Biochemist: Opposite charges sit side by side at this site, among exposed rings, so a binder must pair with some without being repelled by their neighbours. The target is an archaeal DUF371 domain-containing protein.

Target: MEFVIHAKGHENVRALHKTTLEITKETYLTPRGDCIIGVSADKSMQDFPEEFKEKIRKSKRIIVEIEVEGIKDVVIGRGDERLILSHPTDIVIRKSDFICPRTLMIKANKGAKDINREIVEKLKNGANLTFRIIVE

Starting nanobody: QVQLQESGGGLVQAGGSLRLSCAGSGRTDNILGIAWFRQAPGKEREFVSSIRLRNGLTVYRDSVKGRFTIARDNAANAVYLQMNSLKPEDTAVYYCAAENDNRDYYYWGQGTQVTVSS

Structural biologist: All structures and effects here come from prediction, with no binding measured. Numbering runs sequentially along each chain. Mutations are always in the binder, and the partners they touch are the target's.

Biochemist: In CDR2, V59 rests on target P88 and P101. In CDR3, R103 forms salt bridges with E22 and D90. How do V59P and R103F alter the interaction?

Structural biologist: The predicted interaction is greatly diminished, and no reliable pose emerges. Phenylalanine cannot pair with acids and proline restricts the backbone, so either could be responsible.

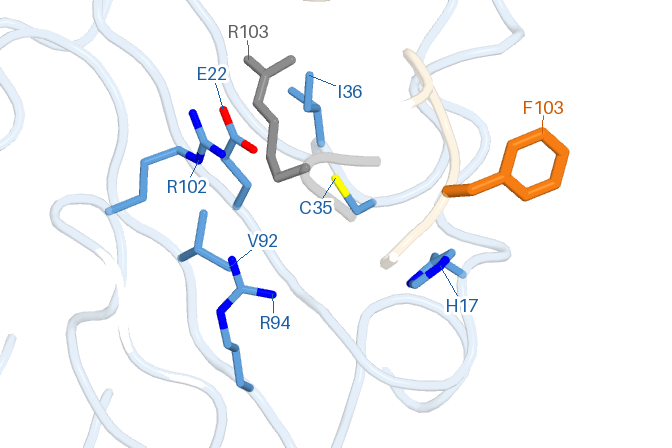
R103F overlaid on the earlier pose near target E22 and R102, with the old side chain gray, the new orange and target residues blue. The close-ups each come from a single predicted structure, whose polar contacts are dashed; only those that persist from model to model count as bonds in the text.

Biochemist: CDR2's R52 pairs with target E26 and D90. In CDR3, D101 pairs with R32 and D104 hydrogen-bonds to H17. What do R52H, D101K and D104E do to affinity?

Structural biologist: They lower predicted affinity sharply. E104 reaches target T19, but H52 loses both salt bridges and K101 puts a positive charge against R32, probably a costly combination.

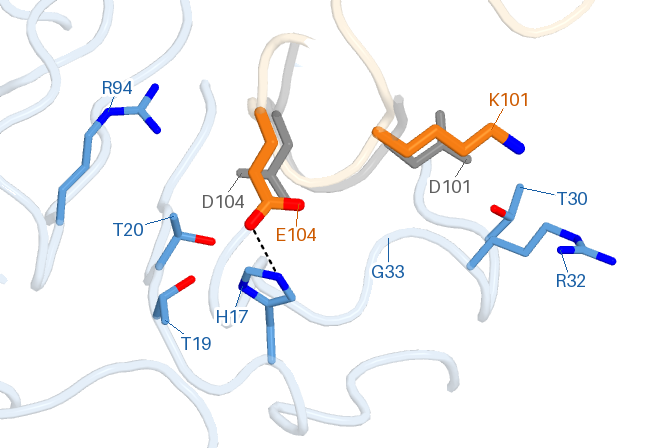
D101K and D104E with target H17, T19 and R32.

Biochemist: In CDR2, N55 hydrogen-bonds to target E26 and L57 lies against P88. Do N55R and L57E make the binder stick better?

Structural biologist: No, predicted binding is much worse, with no trustworthy pose to interpret. Glutamate may be a poor partner for the nonpolar proline ring.

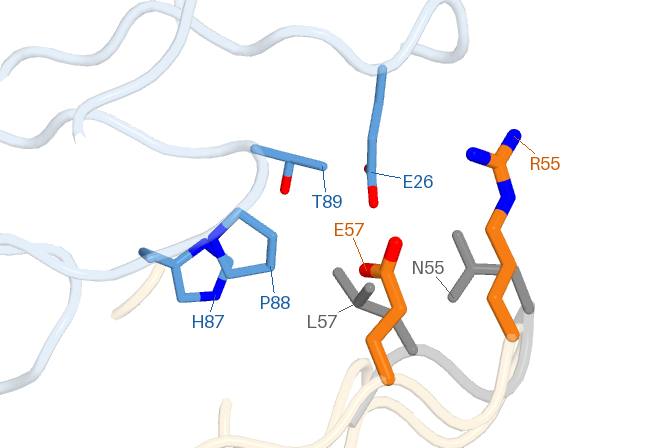
L57E and N55R with target E26 and P88.

Biochemist: Binder N102, in CDR3, hydrogen-bonds to target D34 and C35. Suppose N102G came with N55D and R103V, which replace partners of E26, E22 and D90. Would the binder be poorer?

Structural biologist: Yes, far poorer in the model. D55 brings like charge near target E26, G102 gives up those hydrogen bonds, and V103 touches T20 and C35 but pairs with no acid. The acidic patch is probably left poorly matched.

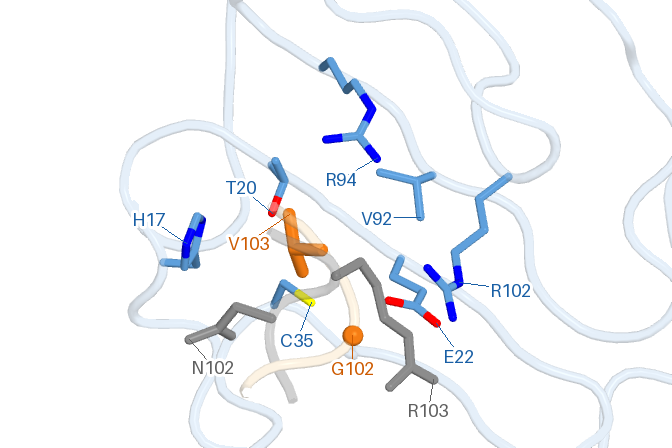
R103V and N102G with target T20, E22 and C35.

Biochemist: How do R103K and D104G, replacing the partners of target E22, D90 and H17, change the interaction?

Structural biologist: The computed interaction is diminished. K103 keeps both salt bridges, so charge there is evidently not enough. G104 loses the H17 bond and may loosen the loop, as binder N102 also releases target D34.

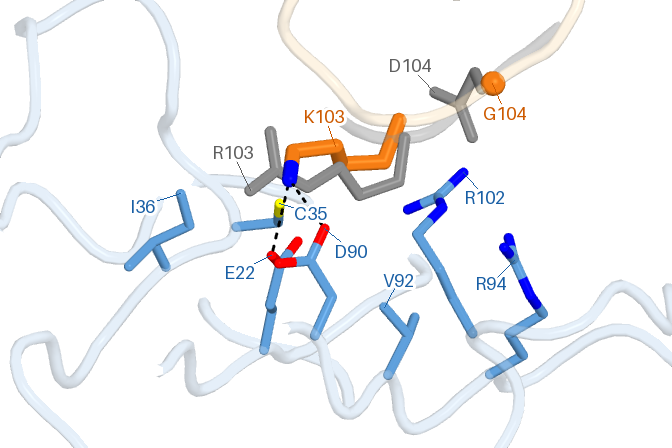
R103K and D104G with target E22, D90 and R102.

Biochemist: L57 touches target P88, while CDR3's Y105 lies on F98 and hydrogen-bonds to R102. What happens to affinity with L57I and Y105K?

Structural biologist: It is predicted to fall. I57 retains P88, but K105 finds no lasting partner, and binder F37 loses target F98 too. Uncovering that ring may be the cost in this pose.

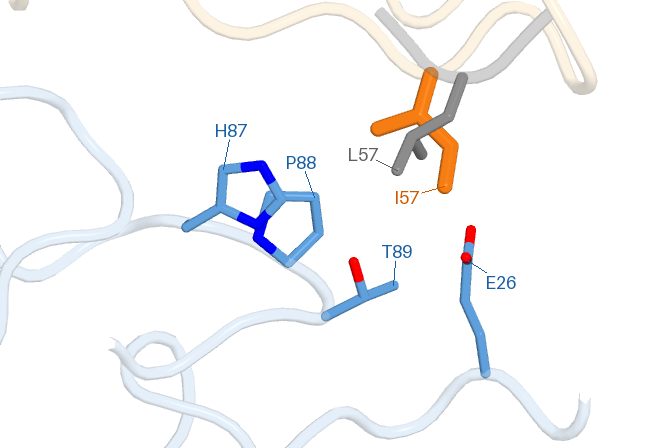
L57I with target H87, P88 and T89.

Biochemist: Do L57A and D101A, trimming the side chains that meet target P88 and R32, improve binding?

Structural biologist: No, modelled binding is far worse. A57 no longer reaches P88, and A101 touches R32 without a salt bridge. Both losses may count. The starting design remains the current lead.

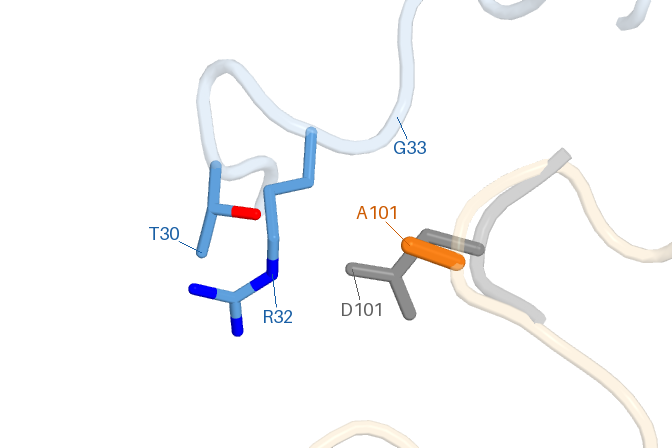
D101A with target T30, R32 and G33.

Biochemist: Suppose D101R and R103E swapped the charges facing target R32 and the E22 and D90 pair. Would binding suffer?

Structural biologist: No, it is predicted to improve. The pose shifts, and R101 takes over E22 and D90 while contacting C35 and I36. E103 only grazes R94 and F98, and binder E99 gains a salt bridge to target R94. The swap seems to let CDR3 meet the charges in a better arrangement. This becomes the current lead.

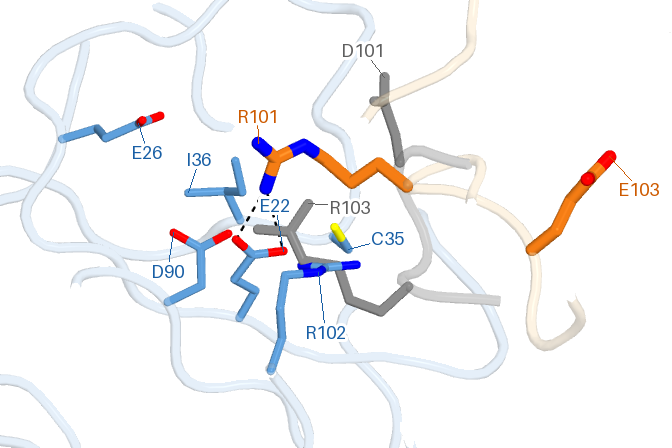
D101R and R103E near target E22 and D90, with the old binder overlaid on the new pose.

Biochemist: Now CDR2's R54 meets target E26 and Y28, L57 touches P88 and T89, and D104 engages T19, R94, S96 and F98. How do R54H, L57I and D104E alter the interaction?

Structural biologist: The predicted interaction is essentially unaltered. H54 lets go, while I57 and E104 preserve their partners and E104 adds T20. Either R54 contributes little or the others compensate. The current lead stays.

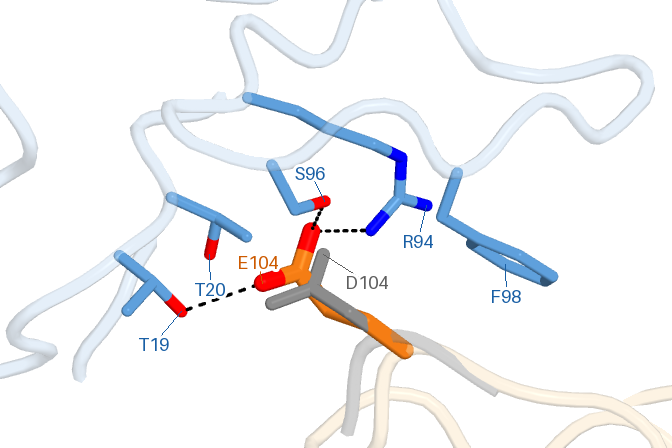
D104E with target T19, R94 and S96.

Biochemist: CDR1's L32 rests on target R102, R52 pairs with E26 and D90, and D104 with R94. What do L32F, R52E and D104E do to affinity?

Structural biologist: They raise predicted affinity, and all three enter the current lead. F32 offers target R102 an aromatic face, which generally suits arginine, and E104 again adds T20. E52 trades its salt bridges for like charge near D90, though it also removes a positive charge beside R102. The contacts do not settle which change helps.

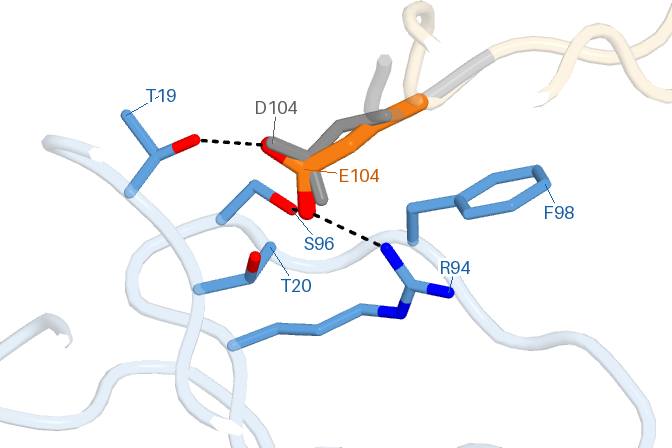
D104E with target T20, R94 and F98.

Biochemist: In CDR2, S50 only brushes target P101, and L57 covers H87 and P88. Do S50D and L57N tighten binding?

Structural biologist: No, computed binding stays roughly where it was. D50 settles against P101, and N57 keeps P88 but loses H87, perhaps an even trade. Neither is carried forward.

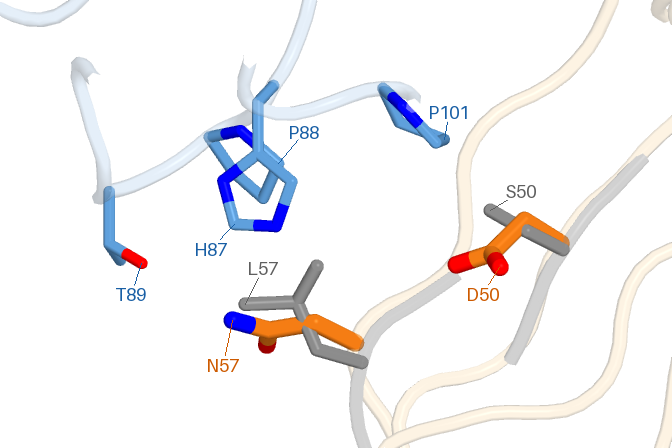
L57N and S50D with target H87, P88 and P101.

Biochemist: F32 lies on target R102, while CDR2's T58 has no stable partner. Would F32I and T58L make a poorer binder?

Structural biologist: Yes, a much poorer one by prediction. The pose moves, I32 scarcely reaches R102, and L58 still finds no partner. Losing the flat ring is a plausible cause, though L58 could also disturb CDR2.

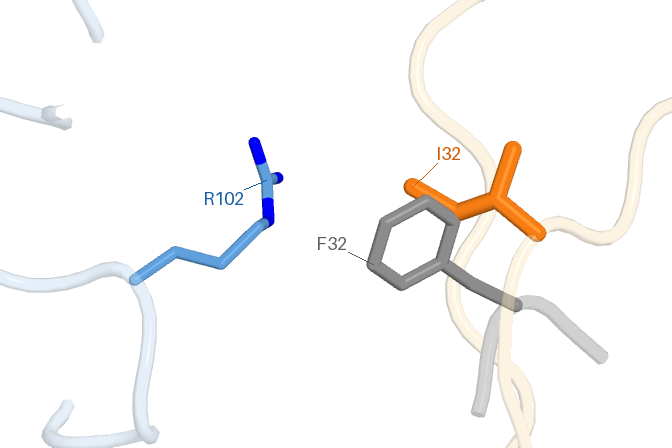
F32I with target R102.

Biochemist: L57 covers target H87 and P88, E104 bonds to T19, S96 and R94, and CDR3's Y106 rests on F98 and C100. How do L57Y, E104D and Y106H affect the interaction?

Structural biologist: The modelled interaction is greatly diminished, and the pose shifts. Y57 keeps only P88, the shorter D104 loses T19, T20 and F98, and H106 disengages. Binder R101 gains salt bridges to target E22, E26 and D90, which apparently cannot offset the lost packing.

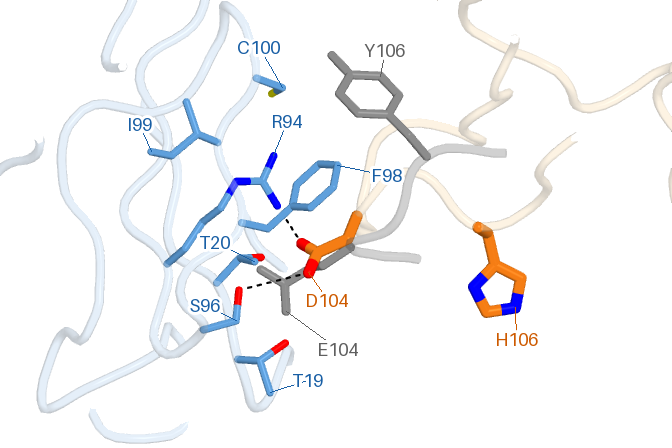
E104D and Y106H with target R94, F98 and C100.

Biochemist: L57 still covers target H87 and P88, and Y105 now only skims F98. What do L57I and Y105S do to affinity?

Structural biologist: They raise the expected affinity and join the current lead. Both keep much the same contacts, while binder R101 regains target E22. Unlike in the starting pose, the tyrosine had little to hold, and shedding its bulk may let CDR3 settle, but the contacts explain little.

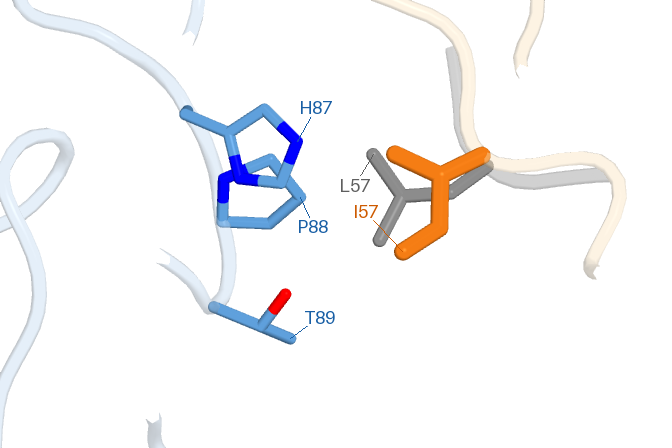
L57I with target H87 and P88.

Biochemist: R101 pairs with target E22 close to R102, and S105 brushes F98. Do R101N and S105A make the binder stick better?

Structural biologist: No, predicted binding hardly moves. N101 hydrogen-bonds to target R102, and A105 still brushes F98. The new bond and reduced repulsion may balance the lost salt bridge. The current lead stays.

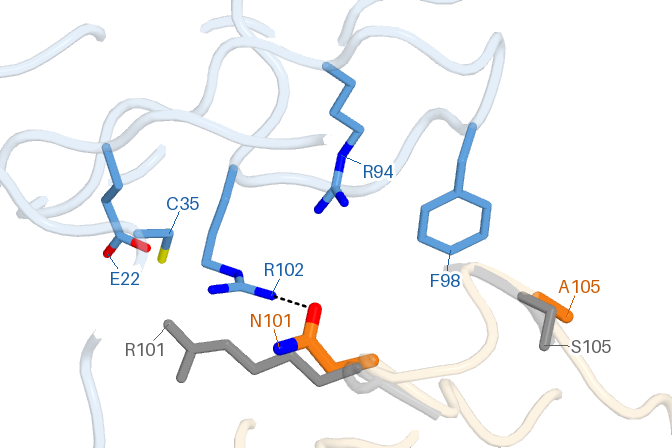
R101N and S105A with target E22, F98 and R102.

Biochemist: Suppose R101N, removing the E22 partner, came with E104L, replacing the glutamate that meets target T19, R94, S96 and F98. Would the binder be poorer?

Structural biologist: Yes, the model makes it poorer. N101 has no consistent partner, and L104 only grazes S96 and F98. Since R101N was tolerated in the previous design, suspicion falls on leucine, which can form neither the salt bridge nor the hydrogen bonds.

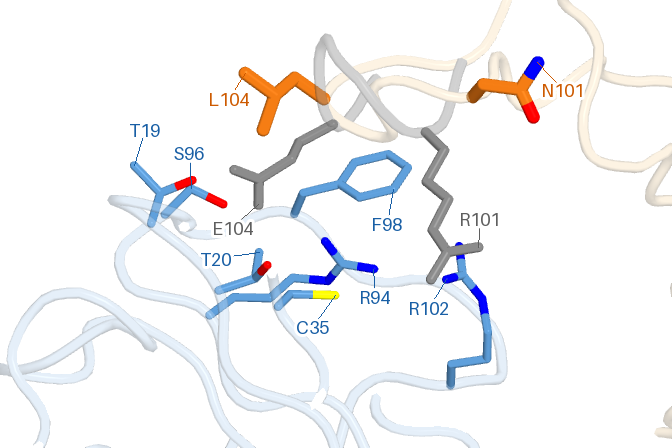
E104L and R101N with target T19, R94 and S96.

Biochemist: F32 rests on target R102, and E52 hydrogen-bonds to H87 near D90. How do F32Y and E52K alter the interaction?

Structural biologist: The predicted interaction is diminished. Y32 keeps R102 and adds hydrogen bonds to H87 and D90, while K52 pairs with E26. However, binder positions 52 and 57 both lose target H87, and R101 loses E22. Those losses may outweigh the gains, so the current lead stands.

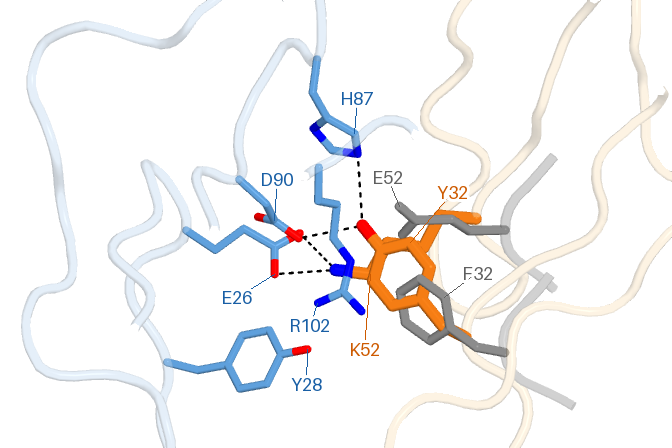
E52K and F32Y with target E26, H87, D90 and R102.

Biochemist: Which design is best overall, and what does this target want?

Structural biologist: The best carries L32F, R52E, L57I, D101R, R103E, D104E and Y105S. It is predicted to bind far better than the start, with a confidently modelled interface.

Final nanobody: QVQLQESGGGLVQAGGSLRLSCAGSGRTDNIFGIAWFRQAPGKEREFVSSIELRNGITVYRDSVKGRFTIARDNAANAVYLQMNSLKPEDTAVYYCAAENRNEESYYWGQGTQVTVSS

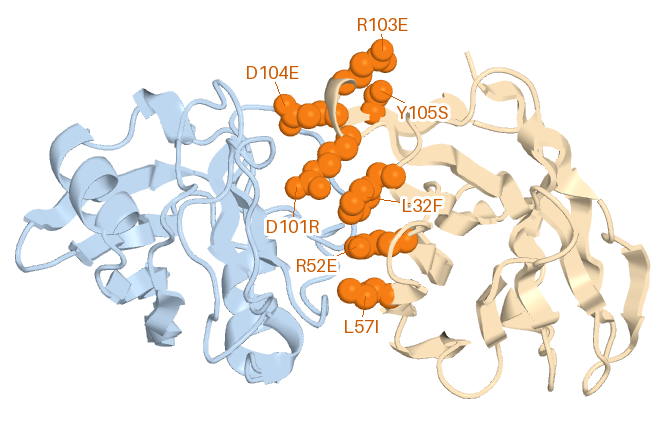
The final complex, with the target pale blue, the binder pale orange and side chains that differ from the start as orange spheres.

Structural biologist: No mutation appears alone, so individual roles remain inferences. The predictions favor glutamate at binder position 104, pairing with target R94 and hydrogen-bonding to T19 and S96. They favor phenylalanine at 32 against target R102, which binder E99 also pairs with, and tyrosine at 106 against F98. Binder F47, I57 and V59 supply nonpolar cover across target I84, H87, P88 and P101.

At the edges, binder E52 bonds to target H87, and R54 reaches E26 and Y28, though that arginine looks replaceable. Binder R101, introduced together with E103, meets target E22, but asparagine can be tolerated there. A small residue suffices at 105 in the final pose.

The predictions argue against designs that strip the acid from 104, remove the rings at 32 or 106, or cut 57 down to alanine. Avoid adding salt bridges at the expense of packing around target H87 and F98, since designs making that trade are predicted to bind worse.